The site on this Campylobacter BspA family leucine-rich repeat surface protein posed a mixed chemical problem: its loops and short helical stretch presented acidic side chains, aromatic rings and exposed backbone to a helical minibinder of 63 residues.

Target: MLQSDFKGLKYWDVSNVKSMTSMFEGCENFNQDLSSWDISKVKNMDFMFENCVNFNQDLSNWDTSKVDYMHKMFRNCHKLDKSIAQKWKLDQDYLF

Starting binder: MPSFSPDQLERVQSSLDFLDDLAELREKARGADFDPAPEKILDGAAERTRRRLEELYESARRQ

This is the structural model for those sequences.
């Protein structure tokens, strides 16, 4: 649908961000490639993409080593390949 | 004054950190000639985060 509301988002400098709780929660049309984001300082991604029903980007290369919380991060991301979490080596039961 | 569990305290701190991070991103967007999308995204994220904080406070009050 309309992706224009998120234009330029992948070029944001988020390298000092410590939390992304609910950042795109409920954004049903959201499907931006954020693989270039430096999220290495993020501790909390709870609900970050919850209800992003069209989201299907590959974030497997994110450095999630400092993430402590990912509760329902991908809940209702119906198009997302669940293999993304295998590379993160985290408990997948809380992601979905 | 409600008593927060350690997990609740971490989630509160995480939400406050995010609101601070959003304020920093908003200031950078004002100084750069970005397409106007940042304000809408940042405002939405802040509102959702404040709602989660209110839910945490209400949950702690009922304990």
């Amino acid at each position: 649908m309309l992706q224009s509301d998120f234009k330029g988002l992948k070029y944001w400098d988020v390298s000092n961000v410590k939390s992304m709780t609910s950042m795109f929660e409920g954004c049903e049309n959201f499907n931006q490639d954020l693989s270039s984001w430096d999220i290495s300082k993020v501790k909390n991604m709870d609900f970050m993409f919850e209800n992003c029903v069209n989201f299907n980007q590959d974030l497997s290369n994110w450095d999630t080593s400092k993430v402590d919380y990912m509760h329902k991060m991908f809940r209702n991301c119906h198009k997302l390949d669940k293999s993304i979490a295998q590379k993160w080596k985290l408990d997948q039961d809380y992601l979905f | 004054m409600p008593s927060f569990s350690p997990d609740q305290l971490e989630r509160v701190q995480s939400s406050l950190d995010f609101l601070d991070d959003l304020a920093e991103l908003r200031e950078k967007a004002r100084g750069a000639d970005f397409d106007p999308a940042p304000e809408k995204i940042l405002d939405g994220a802040a509102e959702r985060t404040r709602r989660r904080l209110e839910e945490l406070y209400e949950s702690a009050r009922r304990q």

All structures and binding changes came from computational prediction, and none was measured. Each mutant was made from the best design so far, called the parent.

The first mutant had valine in place of Ala45 and histidine in place of Arg52, both in the binder's second helix. Ala45 had rested on target Met23, while Arg52 had formed salt bridges with target Glu25 and Glu50 and touched Phe47. The predicted binding call was a large loss. No reliable complex emerged, possibly because of lost charge pairing or crowding by valine.

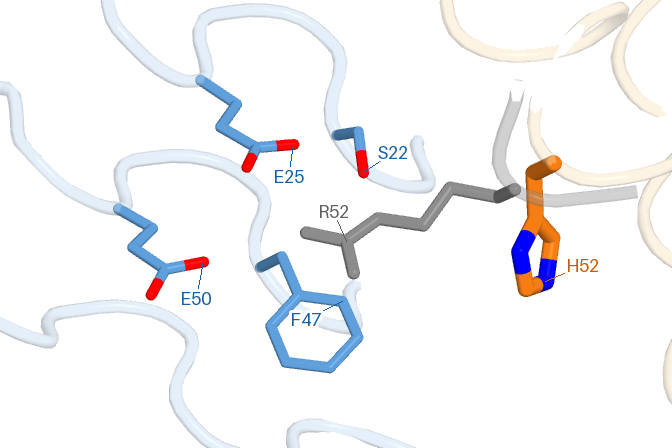
Histidine (orange) in place of binder Arg52 (gray), with target Ser22, Glu25, Phe47 and Glu50 (blue). Each close-up shows one of several predicted models, with close polar atoms joined by dashes; only those that persist from model to model count as bonds in the text.

In the first helix, tryptophan in place of Asp7 was paired with methionine in place of Leu25. Asp7 had hydrogen-bonded to target Tyr69, and Leu25 had touched target Val17. Modelled binding deteriorated. The binder could not be placed with confidence, leaving the cause unresolved.

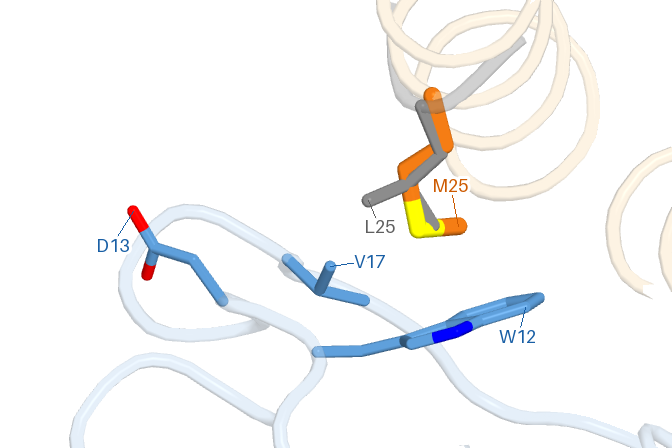
Methionine in place of binder Leu25, with target Trp12, Asp13 and Val17.

Glutamate in place of Asp35 lengthened a binder loop residue that had only grazed target Lys7. The substitution was a predicted winner and was carried forward. Glu35 also only grazed Lys7, but binder Lys40 now met target Met1, suggesting an indirect benefit.

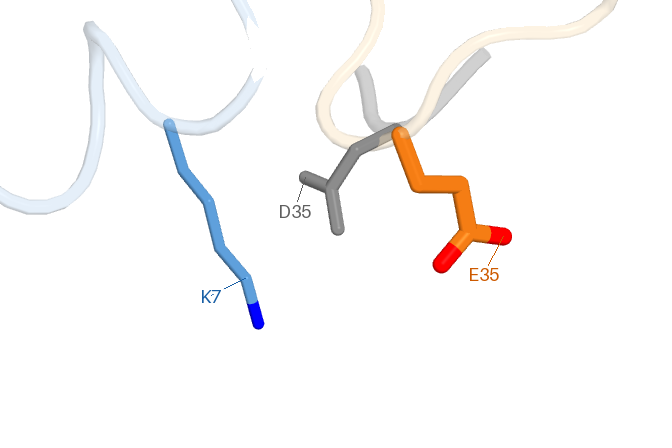
Glutamate in place of binder Asp35, with target Lys7.

Alanine in place of Ser14 removed a first-helix hydroxyl that had hydrogen-bonded to target Ser19 and Asn44. The computed call was a large loss. No dependable binding arrangement was found, suggesting that these bonds helped to position this parent.

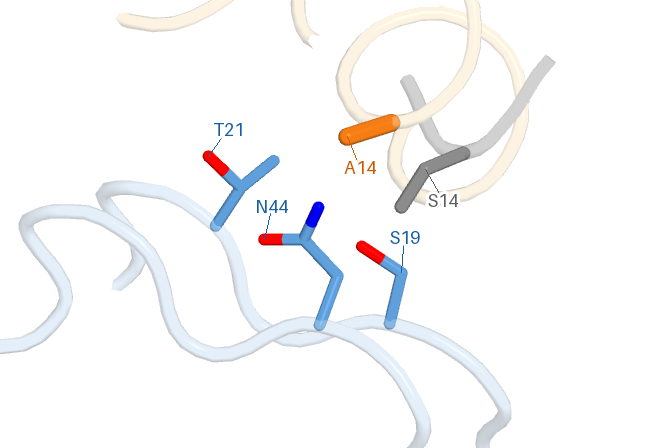
Alanine in place of binder Ser14, with target Ser19, Thr21 and Asn44.

Histidine in place of Phe18 and threonine in place of Ile41 made both helices more polar. Phe18 had covered target Ser19, Met20, Thr21 and Met23, and Ile41 had lain against target Phe6 and Trp12. Predicted binding weakened. Both new residues kept those neighbours and added hydrogen bonds to the target backbone, His18 at Ser19 and Thr21, and Thr41 at Asp5. These bonds may not have repaid the cost of burying polar groups.

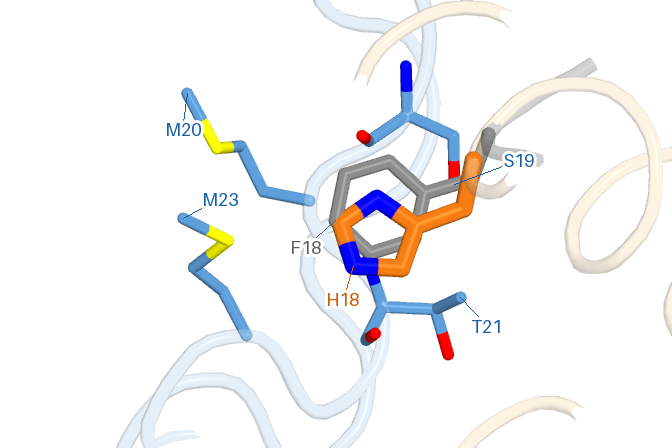
Histidine in place of binder Phe18, with target Ser19, Met20, Thr21 and Met23.

Aspartate in place of Pro38, early in the second helix, removed a ring that had leaned on target Trp12. This mutant was a loser for modelled binding. Asp38 touched target Leu9 instead, and among other shifts, binder Lys28 lost its salt bridge to target Asp13. The helices appeared to settle less favorably in this background.

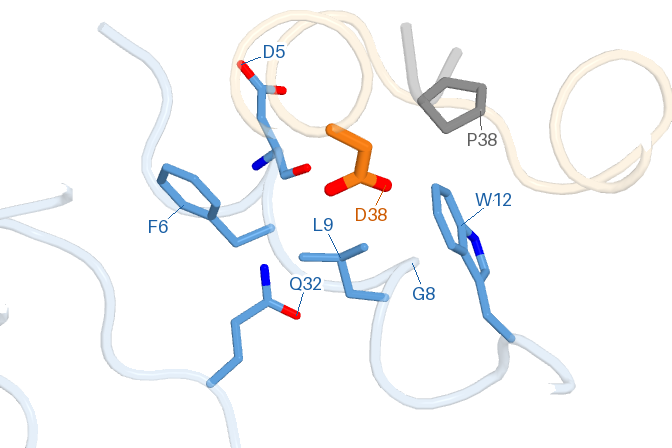
Aspartate in place of binder Pro38, with target residues including Leu9 and Trp12.

Glutamate in place of Gly44 added a side chain at a second-helix position with no lasting target contact. The predicted call was a large loss. Glu44 reached target Met1, but contacts elsewhere disappeared, including that of binder Ala45 with target Met23. The added bulk or charge may have displaced the binder.

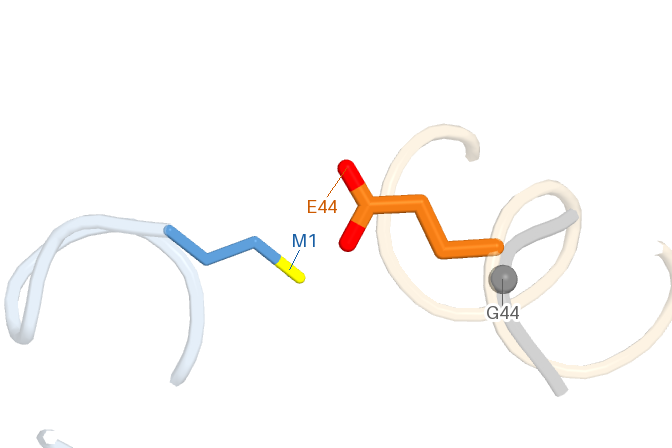
Glutamate in place of binder Gly44, with target Met1.

Lysine in place of Arg48 conserved the charge of a second-helix residue that had hydrogen-bonded to the backbone of target Ser22, Met23 and Glu25. Computed binding deteriorated. Lys48 retained only the bond and packing with Glu25, probably because an amine could not span the backbone oxygens as arginine's broad guanidinium group had.

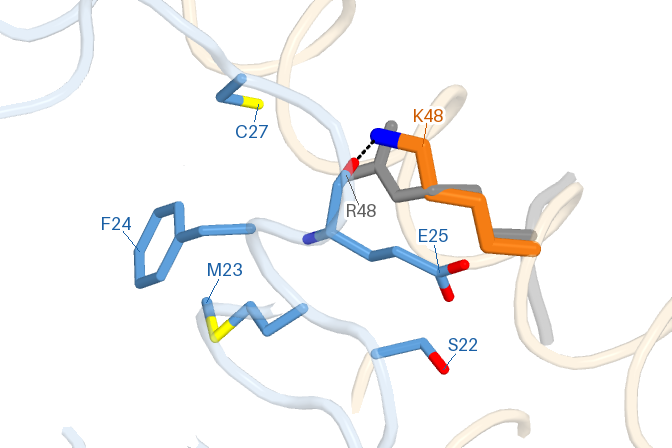
Lysine in place of binder Arg48, with target residues including Ser22, Met23 and Glu25.

Alanine in place of Phe18 came with isoleucine in place of Leu25. In the parent, Phe18 had covered target Ser19 to Thr21 and Met23, and Leu25 had touched target Val14 and Val17. The pair was a predicted winner and was retained. Ala18 touched only Ser19, Ile25 met target Trp12 and Val17, and binder Ser14 lost its side-chain bond to Ser19. A better fit at either substituted position could have explained the gain.

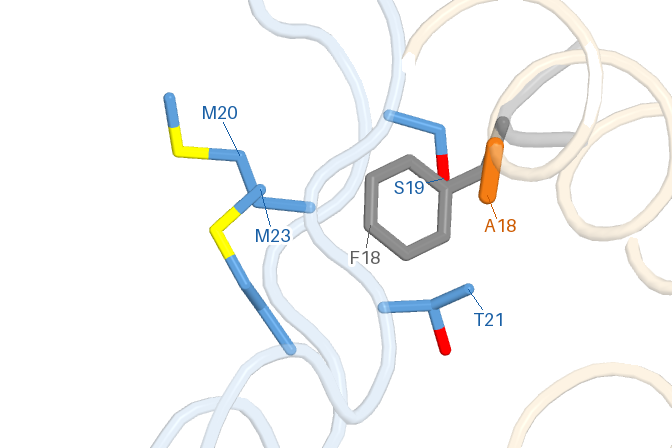
Alanine in place of binder Phe18, with target Ser19, Met20, Thr21 and Met23.

Glycines in place of Glu10 and Asp17 removed first-helix side chains that had contacted target Tyr69 and Lys18, respectively. The modelled call was a loss. Gly10 scarcely reached Tyr69, and Gly17 had no consistent partner. Reduced packing and glycine's tendency to loosen helices were both plausible causes.

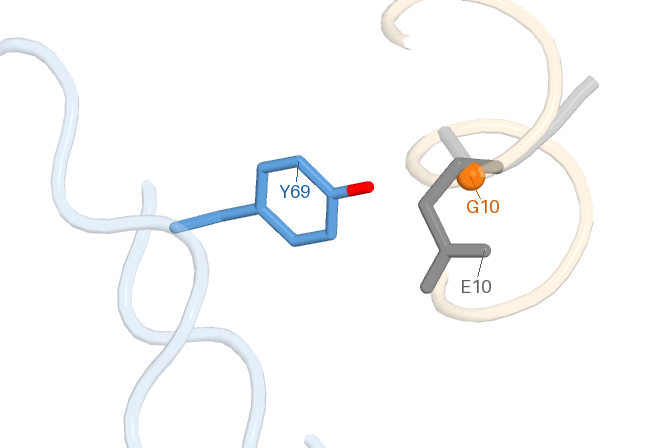
Glycine in place of binder Glu10, with target Tyr69.

Leucine in place of Arg48 put a hydrocarbon where arginine had bonded to the target backbone at Ser22, Met23 and Glu25. Predicted binding deteriorated sharply. Leu48 still lay against Glu25 but offered no side-chain hydrogen bonds, and salt bridges to target Asp5 and Asp13 were lost elsewhere. Packing alone seemed insufficient here.

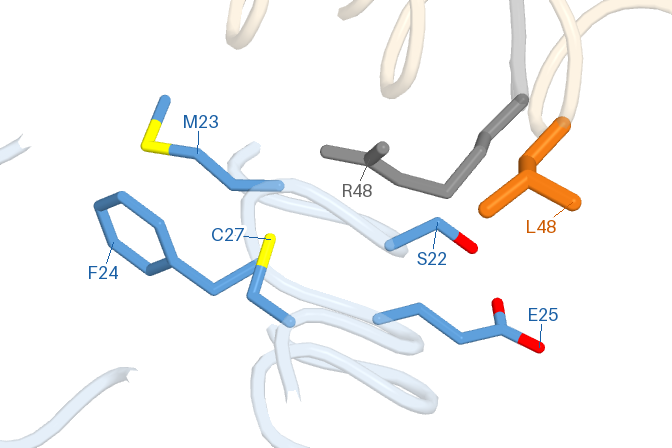
Leucine in place of binder Arg48, with target residues including Ser22, Met23 and Glu25.

Arginine in place of Glu10 was combined with aspartate in place of Pro38, at positions that had touched target Tyr69 and Trp12, respectively. This mutant was a computed winner and became the parent. Arg10 kept the Tyr69 contact and took over the salt bridge to target Asp46 from binder Arg11, while Asp38 lay against Trp12 and hydrogen-bonded to it. Charge reversal near Asp46 plausibly helped. However, Asp38 sat differently than when tested alone in an earlier parent, so neither substitution could be credited separately.

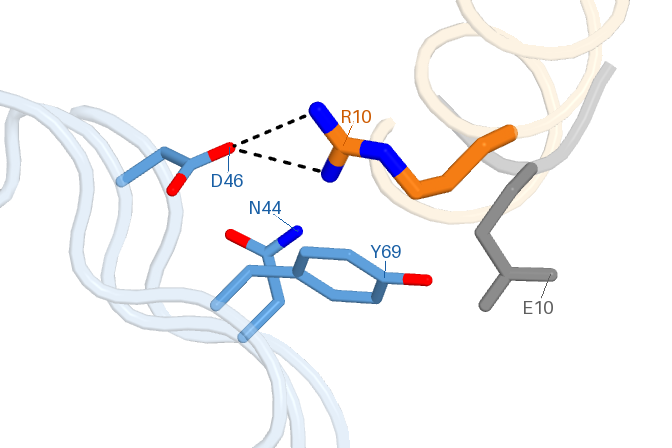
Arginine in place of binder Glu10, with target Asn44, Asp46 and Tyr69.

Glutamate in place of Arg10 was tested with valine in place of Arg48. The arginines had engaged target Asp46 and Tyr69, and the backbone around target Met23, respectively. The predicted call was a large loss. Glu10 kept only Tyr69, and Val48 touched target Ser22 and Glu25 without hydrogen bonding. The missing polar interactions at both positions may have contributed.

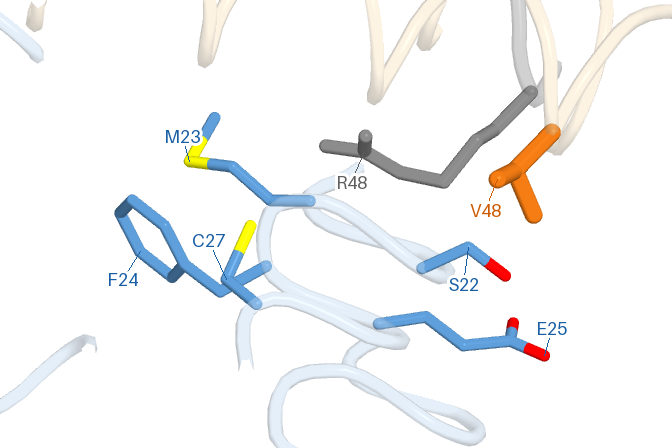
Valine in place of binder Arg48, with target residues including Ser22, Met23 and Glu25.

Leucine in place of Arg10 and glycine in place of Asp38 changed the binder's polar partners for target Asp46 and Trp12. Modelled binding declined. Leu10 rested on target Tyr69 with no salt bridge, and Gly38 only brushed target Phe6 and Trp12. Either lost interaction could have accounted for the decline.

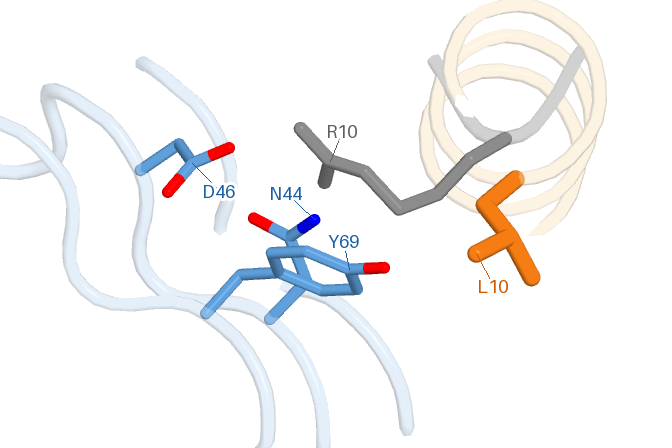
Leucine in place of binder Arg10, with target Asn44, Asp46 and Tyr69.

Alanines in place of Ser14 and Ser15 removed adjacent first-helix hydroxyls. Ser14 had bonded to target Asn44 and, through its own backbone, to Ser19, while Ser15 had hardly reached target Thr21. The pair was neutral for predicted binding and was not retained. Ala14 kept the backbone bond and still touched Asn44, and Ala15 remained peripheral. The contrast with the earlier Ser14 mutant may have arisen because this parent already lacked the hydroxyl's bond to Ser19, although an effect of Ala15 was not excluded.

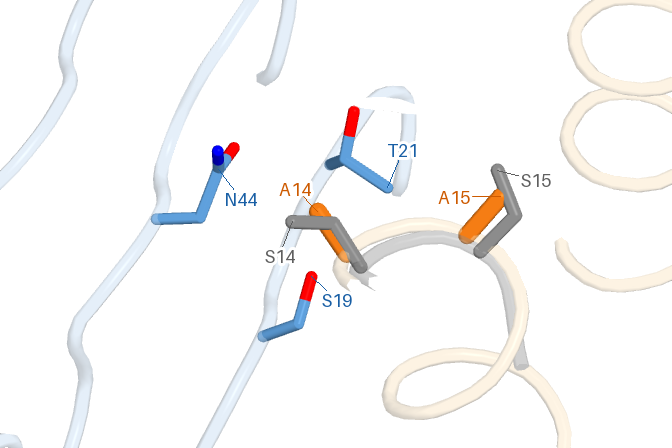
Alanines in place of binder Ser14 and Ser15, with target Ser19, Thr21 and Asn44.

Alanine in place of Asp21 accompanied glutamate in place of Arg52. Asp21, in the first helix, had touched target Val17 and bonded to the backbone of Lys18 and Ser19. Arg52 had engaged target Ser22, Glu25, Phe47 and Glu50. The computed call was a large loss. Ala21 kept only Val17, and Glu52 made no stable contact. Lost backbone bonds and repulsion from the target's glutamates were both likely contributors.

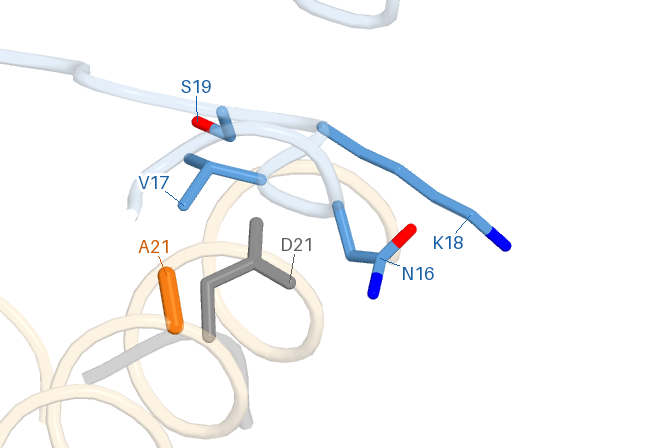
Alanine in place of binder Asp21, with target Asn16, Val17, Lys18 and Ser19.

The best design carried arginine in place of Glu10, alanine in place of Phe18, isoleucine in place of Leu25, glutamate in place of Asp35 and aspartate in place of Pro38. Its interface was modelled with confidence, and its predicted binding was far better than that of the starting binder.

Final binder: MPSFSPDQLRRVQSSLDALDDLAEIREKARGADFEPADEKILDGAAERTRRRLEELYESARRQ

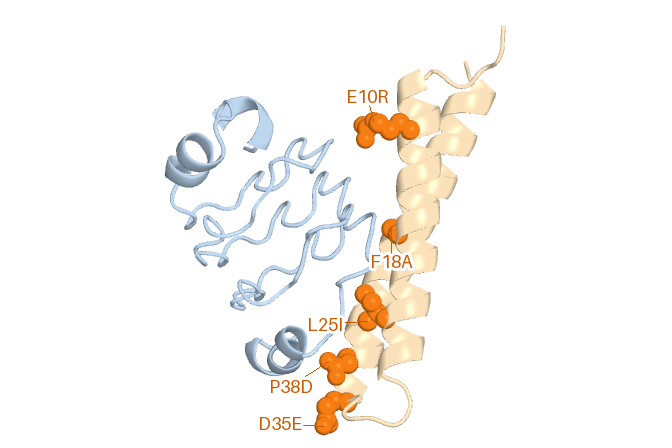
The final complex, with the target pale blue, the binder pale orange and the substituted side chains as orange spheres.

Overall, the predictions favored a binder that hydrogen-bonded to the target's loop backbone and matched its acidic groups. Arginine at binder position 48 had the clearest support, since even lysine fell short. Evidence from paired substitutions also favored Arg52 against target Glu25 and Glu50, Arg10 against target Asp46, and Asp21 against the backbone of target Lys18 and Ser19. Around target Trp12, the preferred binder placed nonpolar Ile25, Ile41 and Leu42 alongside a hydrogen-bonding Asp38. A small residue sufficed at position 18 when accompanied by Ile25, and glutamate was preferred to aspartate at loop position 35.

The predictions disfavored glutamate at binder position 44 and nonpolar residues at 48, as well as mutants that introduced glycine at helical contacts, polar residues at both 18 and 41, or an acid at 52. Outcomes at positions 14 and 38 varied with the surrounding sequence, so preferences there could not be assumed to transfer between parents.